Designing a minibinder against ribosomal protein uS9c

The target is small ribosomal subunit protein uS9c from Bryopsidineae.

Target sequence: MLSKIGRRKTAIANVLIYEGNGEIVINDLDLETYMQYNPFCIHLINKPFSILGLEGKYRTIIKVSGGGLVGQAEASLLAVARVLEKLNPSYRLILKNKGYLTQNAREKERRKYGLKKARKAPQFSKR

Starting binder: PPKKISKKKLIKELEKEFRNDPDFPDYAALITDPNNPKLATLIFGYYDGEQKEIEFELVPDED

Modelled complex:
């Protein structure tokens, strides 16, 4: 069982984060249920929030596919960390020191066969 | 000028698009400024692309 953040070749995670009550939902299930109550996976996904002191501040919705449960948890962690880094530049240093942001461009490039598809802005501007 | 939308409606539409649109950005976050609660910024991007931001002006929810 070798796993490294950002190296799960078959697991892909997409994440939407906004202010909320700290709930984490994965594939429409609460975190614990989706991760089959595996404490390692649950801890892994909670950890960026706890390290930054953001428990209870955000609602996180994650969509994962591919790989196994641990790989999906690792992909989710990477996605969450990248979003949290963008929320506040000071979070970047903390997350980088924990290894959550180590390699991104090469891993993304290998997974992005949909690049030539529409790079559309979200449709919320239709108002 | 920023588009006007209620926070509740914006979140509802974000979640709907996140679930249903296969081309939805790889990551997205909606941020409100505690010093300017009428302003929300959607940060989003693709893992292989540049991050982008869109600002929204939040209007009151209707419940």
């Amino acid at each position: 069982m070798l796993s490294k953040i950002g190296r799960r070749k078959t697991a892909i995670a997409n994440v939407l984060i906004y202010e909320g009550n700290g709930e984490i939902v994965i594939n429409d299930l609460d975190l614990e249920t989706y991760m089959q109550y595996n404490p390692f996976c649950i801890h892994l996904i909670n950890k960026p929030f706890s390290i930054l002191g953001l428990e209870g501040k955000y609602r996180t919705i994650i969509k994962v596919s591919g790989g196994g449960l641990v790989g999906q948890a690792e992909a989710s962690l990477l996605a969450v960390a990248r979003v949290l880094e963008k929320l506040n530049p000071s979070y970047r240093l903390i997350l980088k020191n924990k290894g959550y942001l180590t390699q991104n461009a090469r891993e993304k490039e290998r997974r992005k066969y949909g690049l030539k598809k529409a790079r559309k802005a979200p449709q919320f501007s239709k108002r | 000028p920023p588009k006007k939308i209620s926070k509740k409606k914006l979140i509802k539409e974000l979640e709907k698009e996140f679930r249903n649109d296969p081309d939805f950005p790889d990551y997205a976050a909606l941020i409100t400024d505690p010093n300017n609660p009428k302003l929300a910024t959607l940060i989003f991007g693709y893992y292989d692309g540049e991050q982008k931001e869109i600002e929204f002006e939040l209007v009151p929810d209707e419940d």

All structures here are computed, so read every change in binding as a prediction rather than a measurement.

Candidate 1. Problem: The starting binder is the first reference, the design to beat. Its K3 has no steady contact, D26 hydrogen-bonds to target N14 and pairs backbones with V15, and Y47 bonds to the target's A13 backbone. What does K3->E/D26->Q/Y47->F do?

Solution: Computed binding goes up, and this becomes the reference. E3 rests on target S125 and F47 on I12. Q26 keeps the backbone pairing and reaches a target helix, packing on A79 and hydrogen-bonding to R82. That longer reach may help, though no replacement is tested alone.

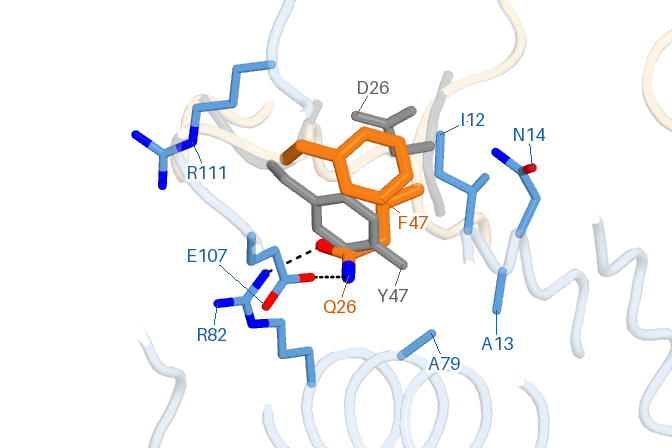
D26->Q and Y47->F near target I12, N14, A79 and R82, with old side chains gray, new ones orange and target residues blue. These views use one predicted model apiece and draw its polar contacts as dashes; the text counts only contacts that most of the models share.

Candidate 2. Problem: Binder P25 has a backbone hydrogen bond to target N14, L30 pairs backbones with target I17, and Q51 bonds to and packs against target K86. How does P25->T/L30->K/Q51->W fare?

Solution: The modelled interface deteriorates sharply. The binder shifts, T25 only grazes target N14 and V15, and K30 leaves I17 for L87, while W51 stays on K86. Disturbed pairing between the binder's first strand and the target's strand is a plausible cause.

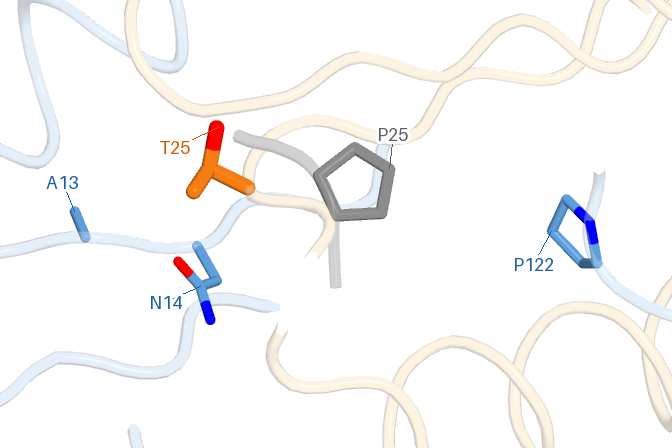
P25->T beside target A13, N14 and P122.

Candidate 3. Problem: Binder Q26 touches target V15, A79 and R82, I31 lies against target L87, and F47 against target I12. What follows from Q26->R/I31->A/F47->Y?

Solution: These replacements are expected to reduce affinity. R26 keeps its backbone pairing but brings a positive charge close to target R82, and A31 hardly reaches L87. Repulsion and lost packing probably outweigh Y47's restored bond to the target's A13 backbone.

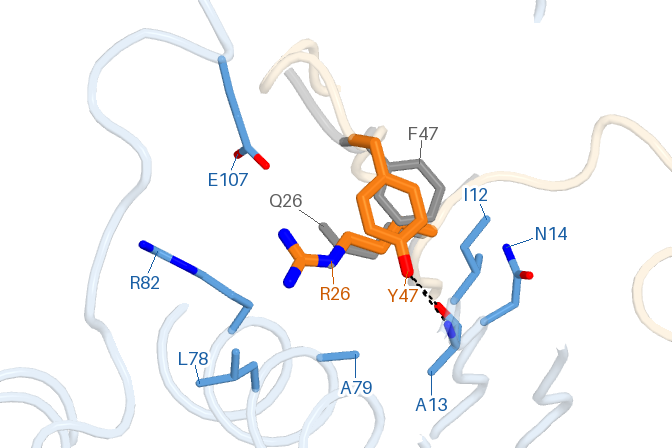
Q26->R and F47->Y with target I12, A13, A79 and R82.

Candidate 4. Problem: In the binder's helix, E15 touches target Y18 and I61, and F18 covers target N14, V15, L16, I61, I62 and K63. Binder A28 pairs backbones with target V15 and I17. Does E15->M/F18->L/A28->N help?

Solution: Computed binding goes down steeply, and the binder sits differently. M15 loses target Y18, and L18 loses V15, I62 and a backbone bond to K63. N28 adds hydrogen bonds to target N14 and V15, but these apparently cannot compensate. Leucine may be too small for the patch the ring covered.

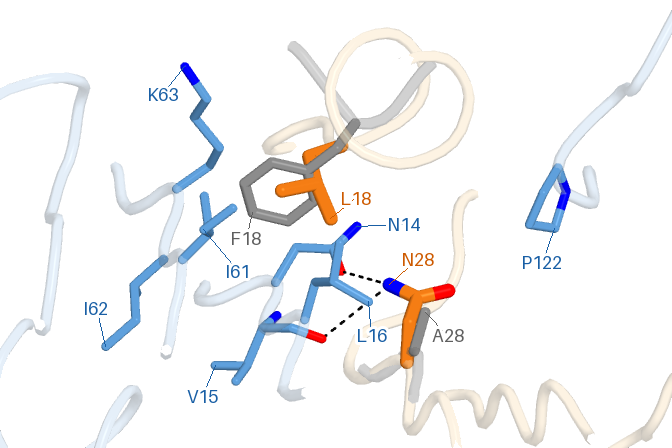
F18->L and A28->N among target N14, V15, L16, I61 and K63.

Candidate 5. Problem: Toward the end of the binder's first strand, I31 packs against target L87 and T32 hydrogen-bonds to target E19. What is the effect of I31->Q/T32->V?

Solution: The modelled interaction gets stronger, giving a new reference. V32 has no lasting contact, but Q31 keeps the packing and adds a hydrogen bond to the L87 backbone. Binder A29 also meets L87, while I43 and E53 engage target K86. A firmer hold on this helix end likely contributes.

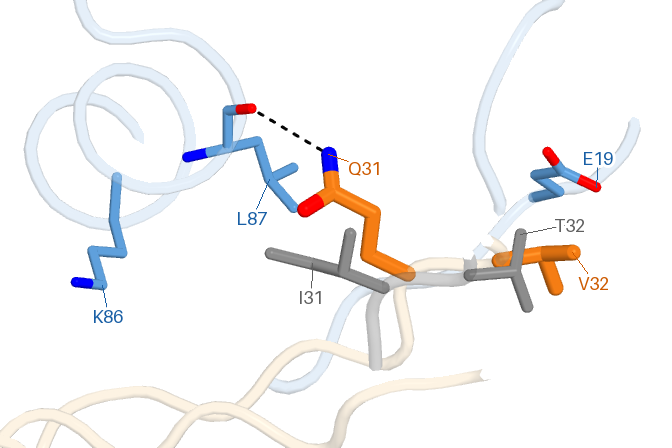
I31->Q and T32->V near target E19, K86 and L87.

Candidate 6. Problem: Binder E3 touches target S125, E13 touches target F124, and L30 pairs with the target's I17 backbone. Where does E3->D/E13->D/L30->Y land?

Solution: It scores below the reference. D13 still meets F124, and Y30 keeps its pairing while adding contact with target Y18. The shorter D3 lets go of S125, but that alone is a thin explanation.

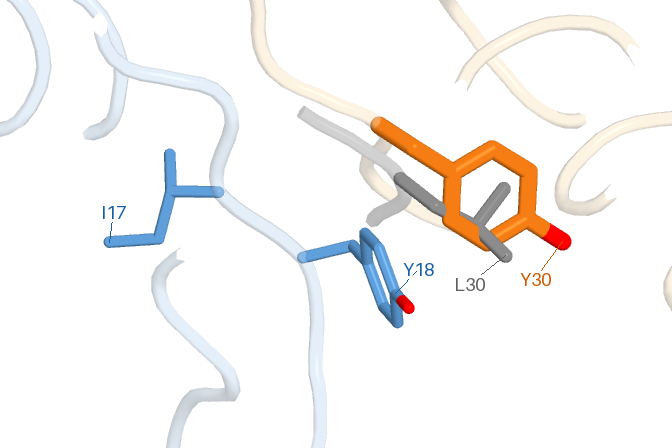
L30->Y beside target I17 and Y18.

Candidate 7. Problem: Binder L10 rests on target F124, Y27 lies across target R82, V83 and K86, and V32 has no steady partner. What happens with L10->A/Y27->F/V32->A?

Solution: The modelled interaction gets weaker. A10 and F27 keep the same partners, and A32 still has none, so the contacts reveal little. Alanine's smaller surface or the missing tyrosine hydroxyl could matter.

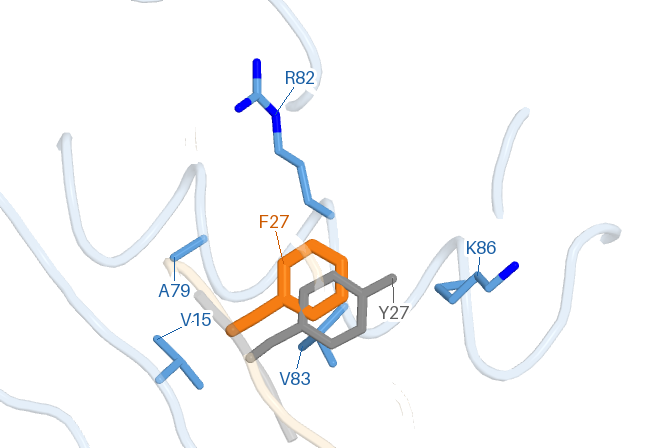
Y27->F against target R82, V83 and K86.

Candidate 8. Problem: Binder D23 makes no steady contact, while Y46 packs on target K120 and bonds to the A121 backbone. How does the complex respond to D23->G/Y46->D?

Solution: Computed binding goes down, and the binder moves. G23 gains a backbone bond to target R119, but D46 loses touch, and binder F24 and P25 release target N14. The tyrosine probably helps anchor the target's K120 loop, which a short acid cannot reach.

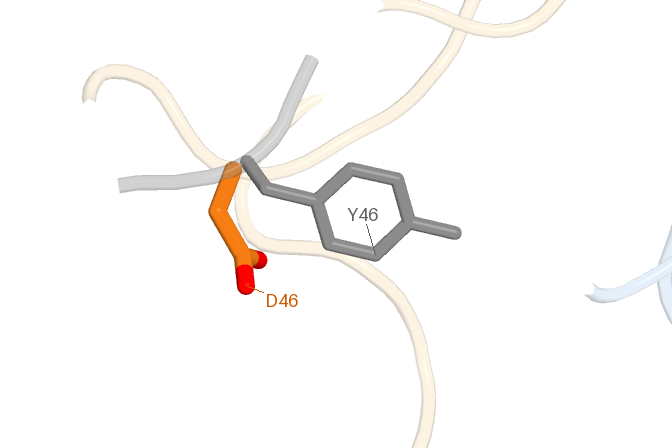
Y46->D, with the old binder laid onto the new pose and no target residue close enough to draw.

Candidate 9. Problem: Binder L14 contacts target L16 and F124, and E15 bonds to target Y18 and packs on I61. Binder L42 rests on target F124, which I54 just brushes. What comes of L14->V/E15->I/L42->Y/I54->L?

Solution: The modelled interface deteriorates. V14 and Y42 keep their partners and L54 has none. I15 packs on target Y18 and I61 but cannot form the hydrogen bond. That loss may count, as may placing beta-branched residues side by side in a helix.

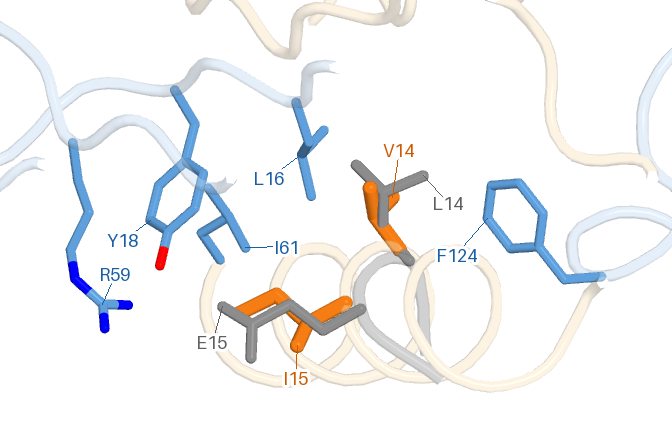
L14->V and E15->I near target L16, Y18, I61 and F124.

Candidate 10. Problem: Binder Q51 hydrogen-bonds to and packs on target K86, whereas loop residues P1, D33 and V59 have no steady contacts. What does P1->G/D33->N/Q51->V/V59->I bring?

Solution: It is expected to enhance affinity and becomes the reference. V51 packs on K86 without the hydrogen bond, the loop replacements stay clear of the target, and binder E15 gains contact with target L16. The contacts do not readily explain the gain, though valine may suit the binder's third strand.

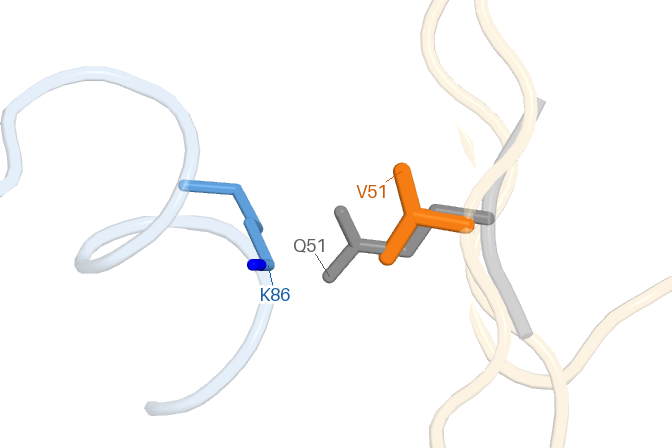
Q51->V beside target K86.

Candidate 11. Problem: Binder E13 and L42 rest on target F124, F18 covers the patch around target L16 and I61, and I54 touches target A121 and S125. How does E13->R/F18->K/L42->R/I54->L compare?

Solution: It scores far below the reference, and the model cannot place the binder reliably. There are no new contacts to read. Putting positive charges on hydrophobic patches of an already basic target is a likely cause.

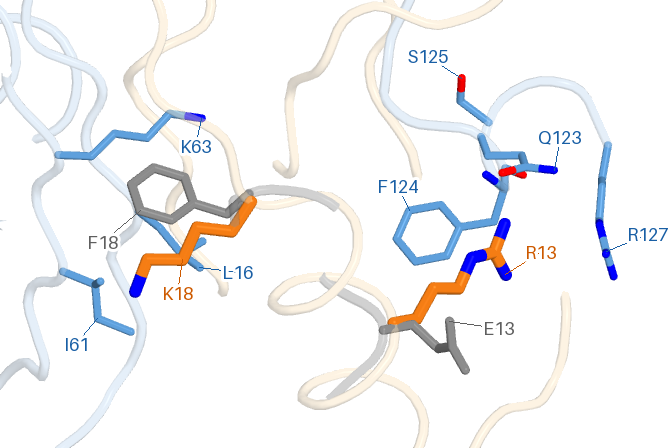
F18->K and E13->R, laid onto the earlier pose, near target L16, I61, K63 and F124.

Candidate 12. Problem: Binder Y27 spans target R82, V83 and K86, and L30 pairs backbones with target I17. What changes with Y27->L/L30->V?

Solution: The modelled interaction gets weaker. V30 keeps the pairing and touches target Y18, while L27 gains A79 but loses K86. Since phenylalanine at 27 also appears in a weaker candidate, tyrosine's full length may suit this helix face.

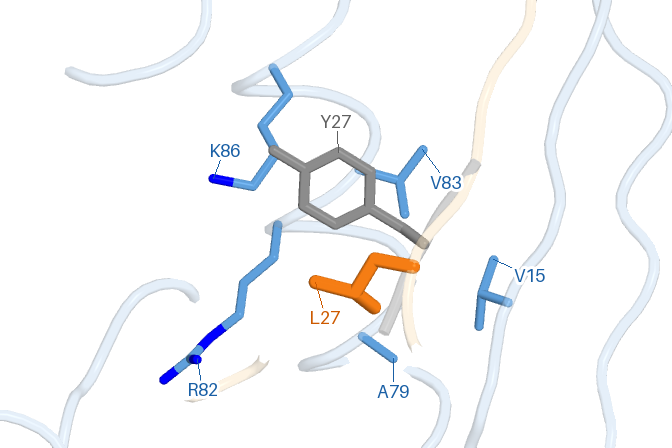
Y27->L near target A79, R82, V83 and K86.

Candidate 13. Problem: Binder F44 packs on target A121 and P122, and K52 bonds to the target's R119 backbone. Does F44->L/K52->L make a difference?

Solution: Computed binding stays about level, and the reference is kept. L44 only skims P122, and L52 packs on R119 instead of bonding to it. Either these contacts matter little or the changes offset each other.

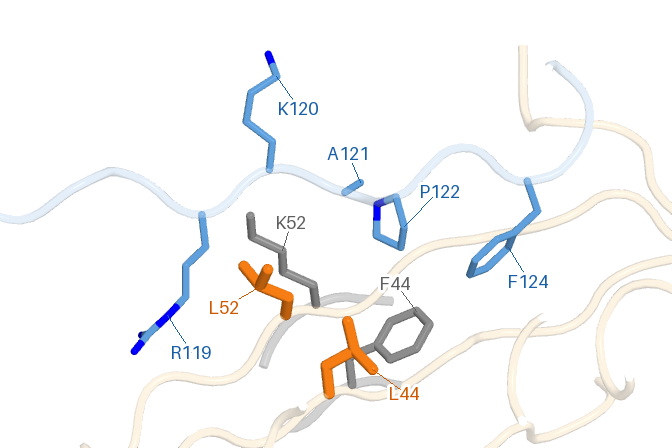
F44->L and K52->L along target R119, A121 and P122.

Candidate 14. Problem: Binder E3 has no steady contact in this reference, Q26 touches target V15, A79 and R82, and I54 meets target A121 and S125. What results from E3->M/Q26->T/I54->M?

Solution: Computed binding goes down. M3 finds target K126 and M54 moves to F124, but T26 retains only the backbone pairing with V15. Together with candidates 1 and 3, this suggests that position 26 prefers a neutral side chain long enough to bond to target R82.

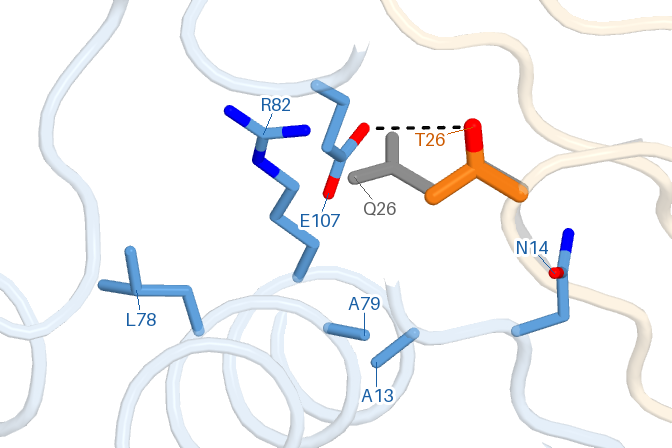
Q26->T near target N14, A79 and R82.

Candidate 15. Problem: Binder D21 has a backbone bond to target K63, and E50 forms a salt bridge with target R119. How does D21->V/E50->A turn out?

Solution: The modelled interaction is essentially unchanged, so the reference stands. V21 scarcely meets K63 and A50 leaves R119. These polar contacts seem dispensable, perhaps because water competes for them.

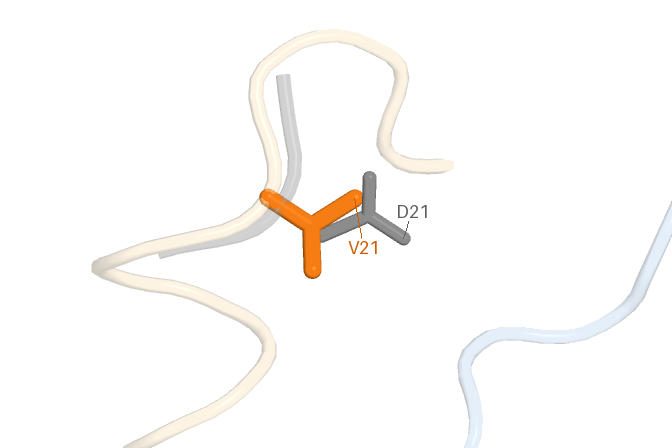
D21->V, with no target residue near enough to show.

Candidate 16. Problem: Binder Q31 packs on target L87 and bonds to its backbone, while E50 pairs its charge with target R119. What about Q31->I/E50->P?

Solution: The pair is expected to reduce affinity. I31 keeps the packing without the hydrogen bond, and P50 loses R119. Losing that salt bridge is tolerated in candidate 15, so suspicion falls on the missing L87 bond or on proline straining the binder's third strand.

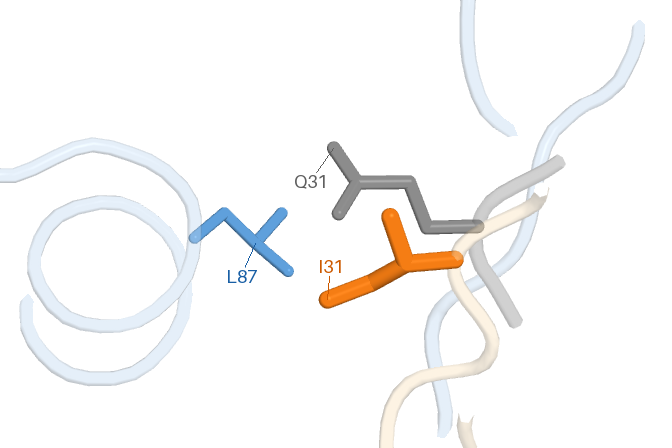
Q31->I beside target L87.

Candidate 17. Problem: Binder F24 packs on target P122 and has a backbone bond to N14, and L42 rests on target F124. What does F24->S/L42->F yield?

Solution: The modelled interface deteriorates. S24 keeps the backbone bond but loses P122, and F42 makes no steady contact. Reduced hydrophobic packing on the target's tail is the likely reason.

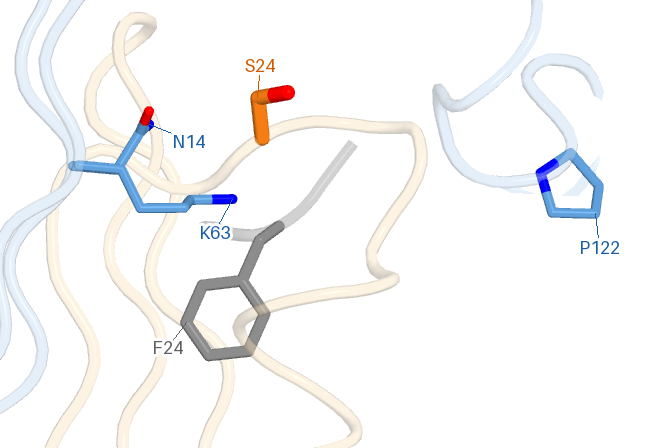
F24->S near target N14, K63 and P122.

Candidate 18. Problem: Binder F18 covers the patch around target L16 and I61, A29 packs on target L87, I43 grazes that residue, and K52 bonds to the target's R119 backbone. How does F18->G/A29->Q/I43->V/K52->E perform?

Solution: Computed binding goes down drastically, and no trustworthy placement emerges. Glycine removes the ring and tends to loosen a helix. Every candidate that replaces F18 falls far behind, which points to a central role, although each also carries other replacements.

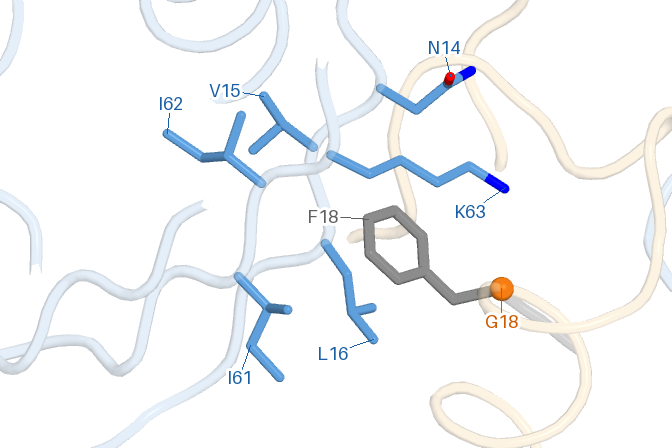
F18->G, laid onto the earlier pose, with target N14, V15, L16, I61, I62 and K63.

The best design is candidate 10, which also carries the replacements of candidates 1 and 5. Its interface is modelled with confidence, and its predicted binding is far stronger than that of the starting binder.

Final binder: GPEKISKKKLIKELEKEFRNDPDFPQYAALQVNPNNPKLATLIFGYFDGEVKEIEFELIPDED

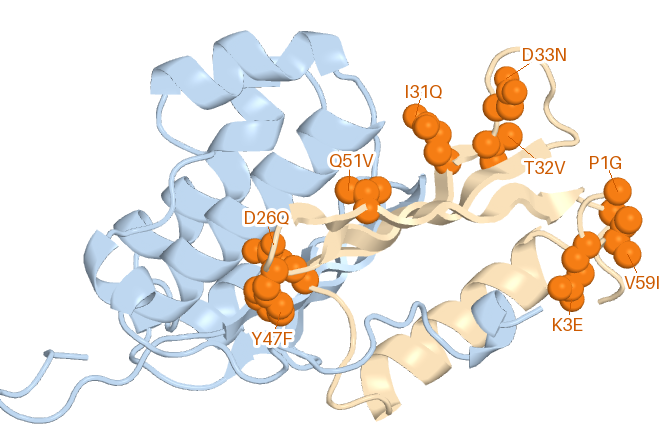
The final complex, with the target pale blue, the binder pale orange and side chains that differ from the start as orange spheres.

For this target, the predictions favor a binder strand that pairs with target V15 and I17 through positions 26, 28 and 30, alongside a phenylalanine at 18 covering the L16 and I61 patch. Facing the target's helix, they favor glutamine at 26 for R82, tyrosine at 27 across R82, V83 and K86, and glutamine at 31 for the L87 backbone. Valine is sufficient at 51, next to target K86.

Along the target's tail, they favor binder leucines at 10, 14 and 42 around F124, phenylalanine at 24 on P122, and tyrosine at 46 against R119 to A121. Binder positions 21, 44, 50 and 52 appear more forgiving. The predictions argue against shrinking the aromatic side chains at 18, 24, 27 and 46, and against positive charge near target R82 or on the hydrophobic patches. Because replacements always come in groups, each single-position preference remains an inference.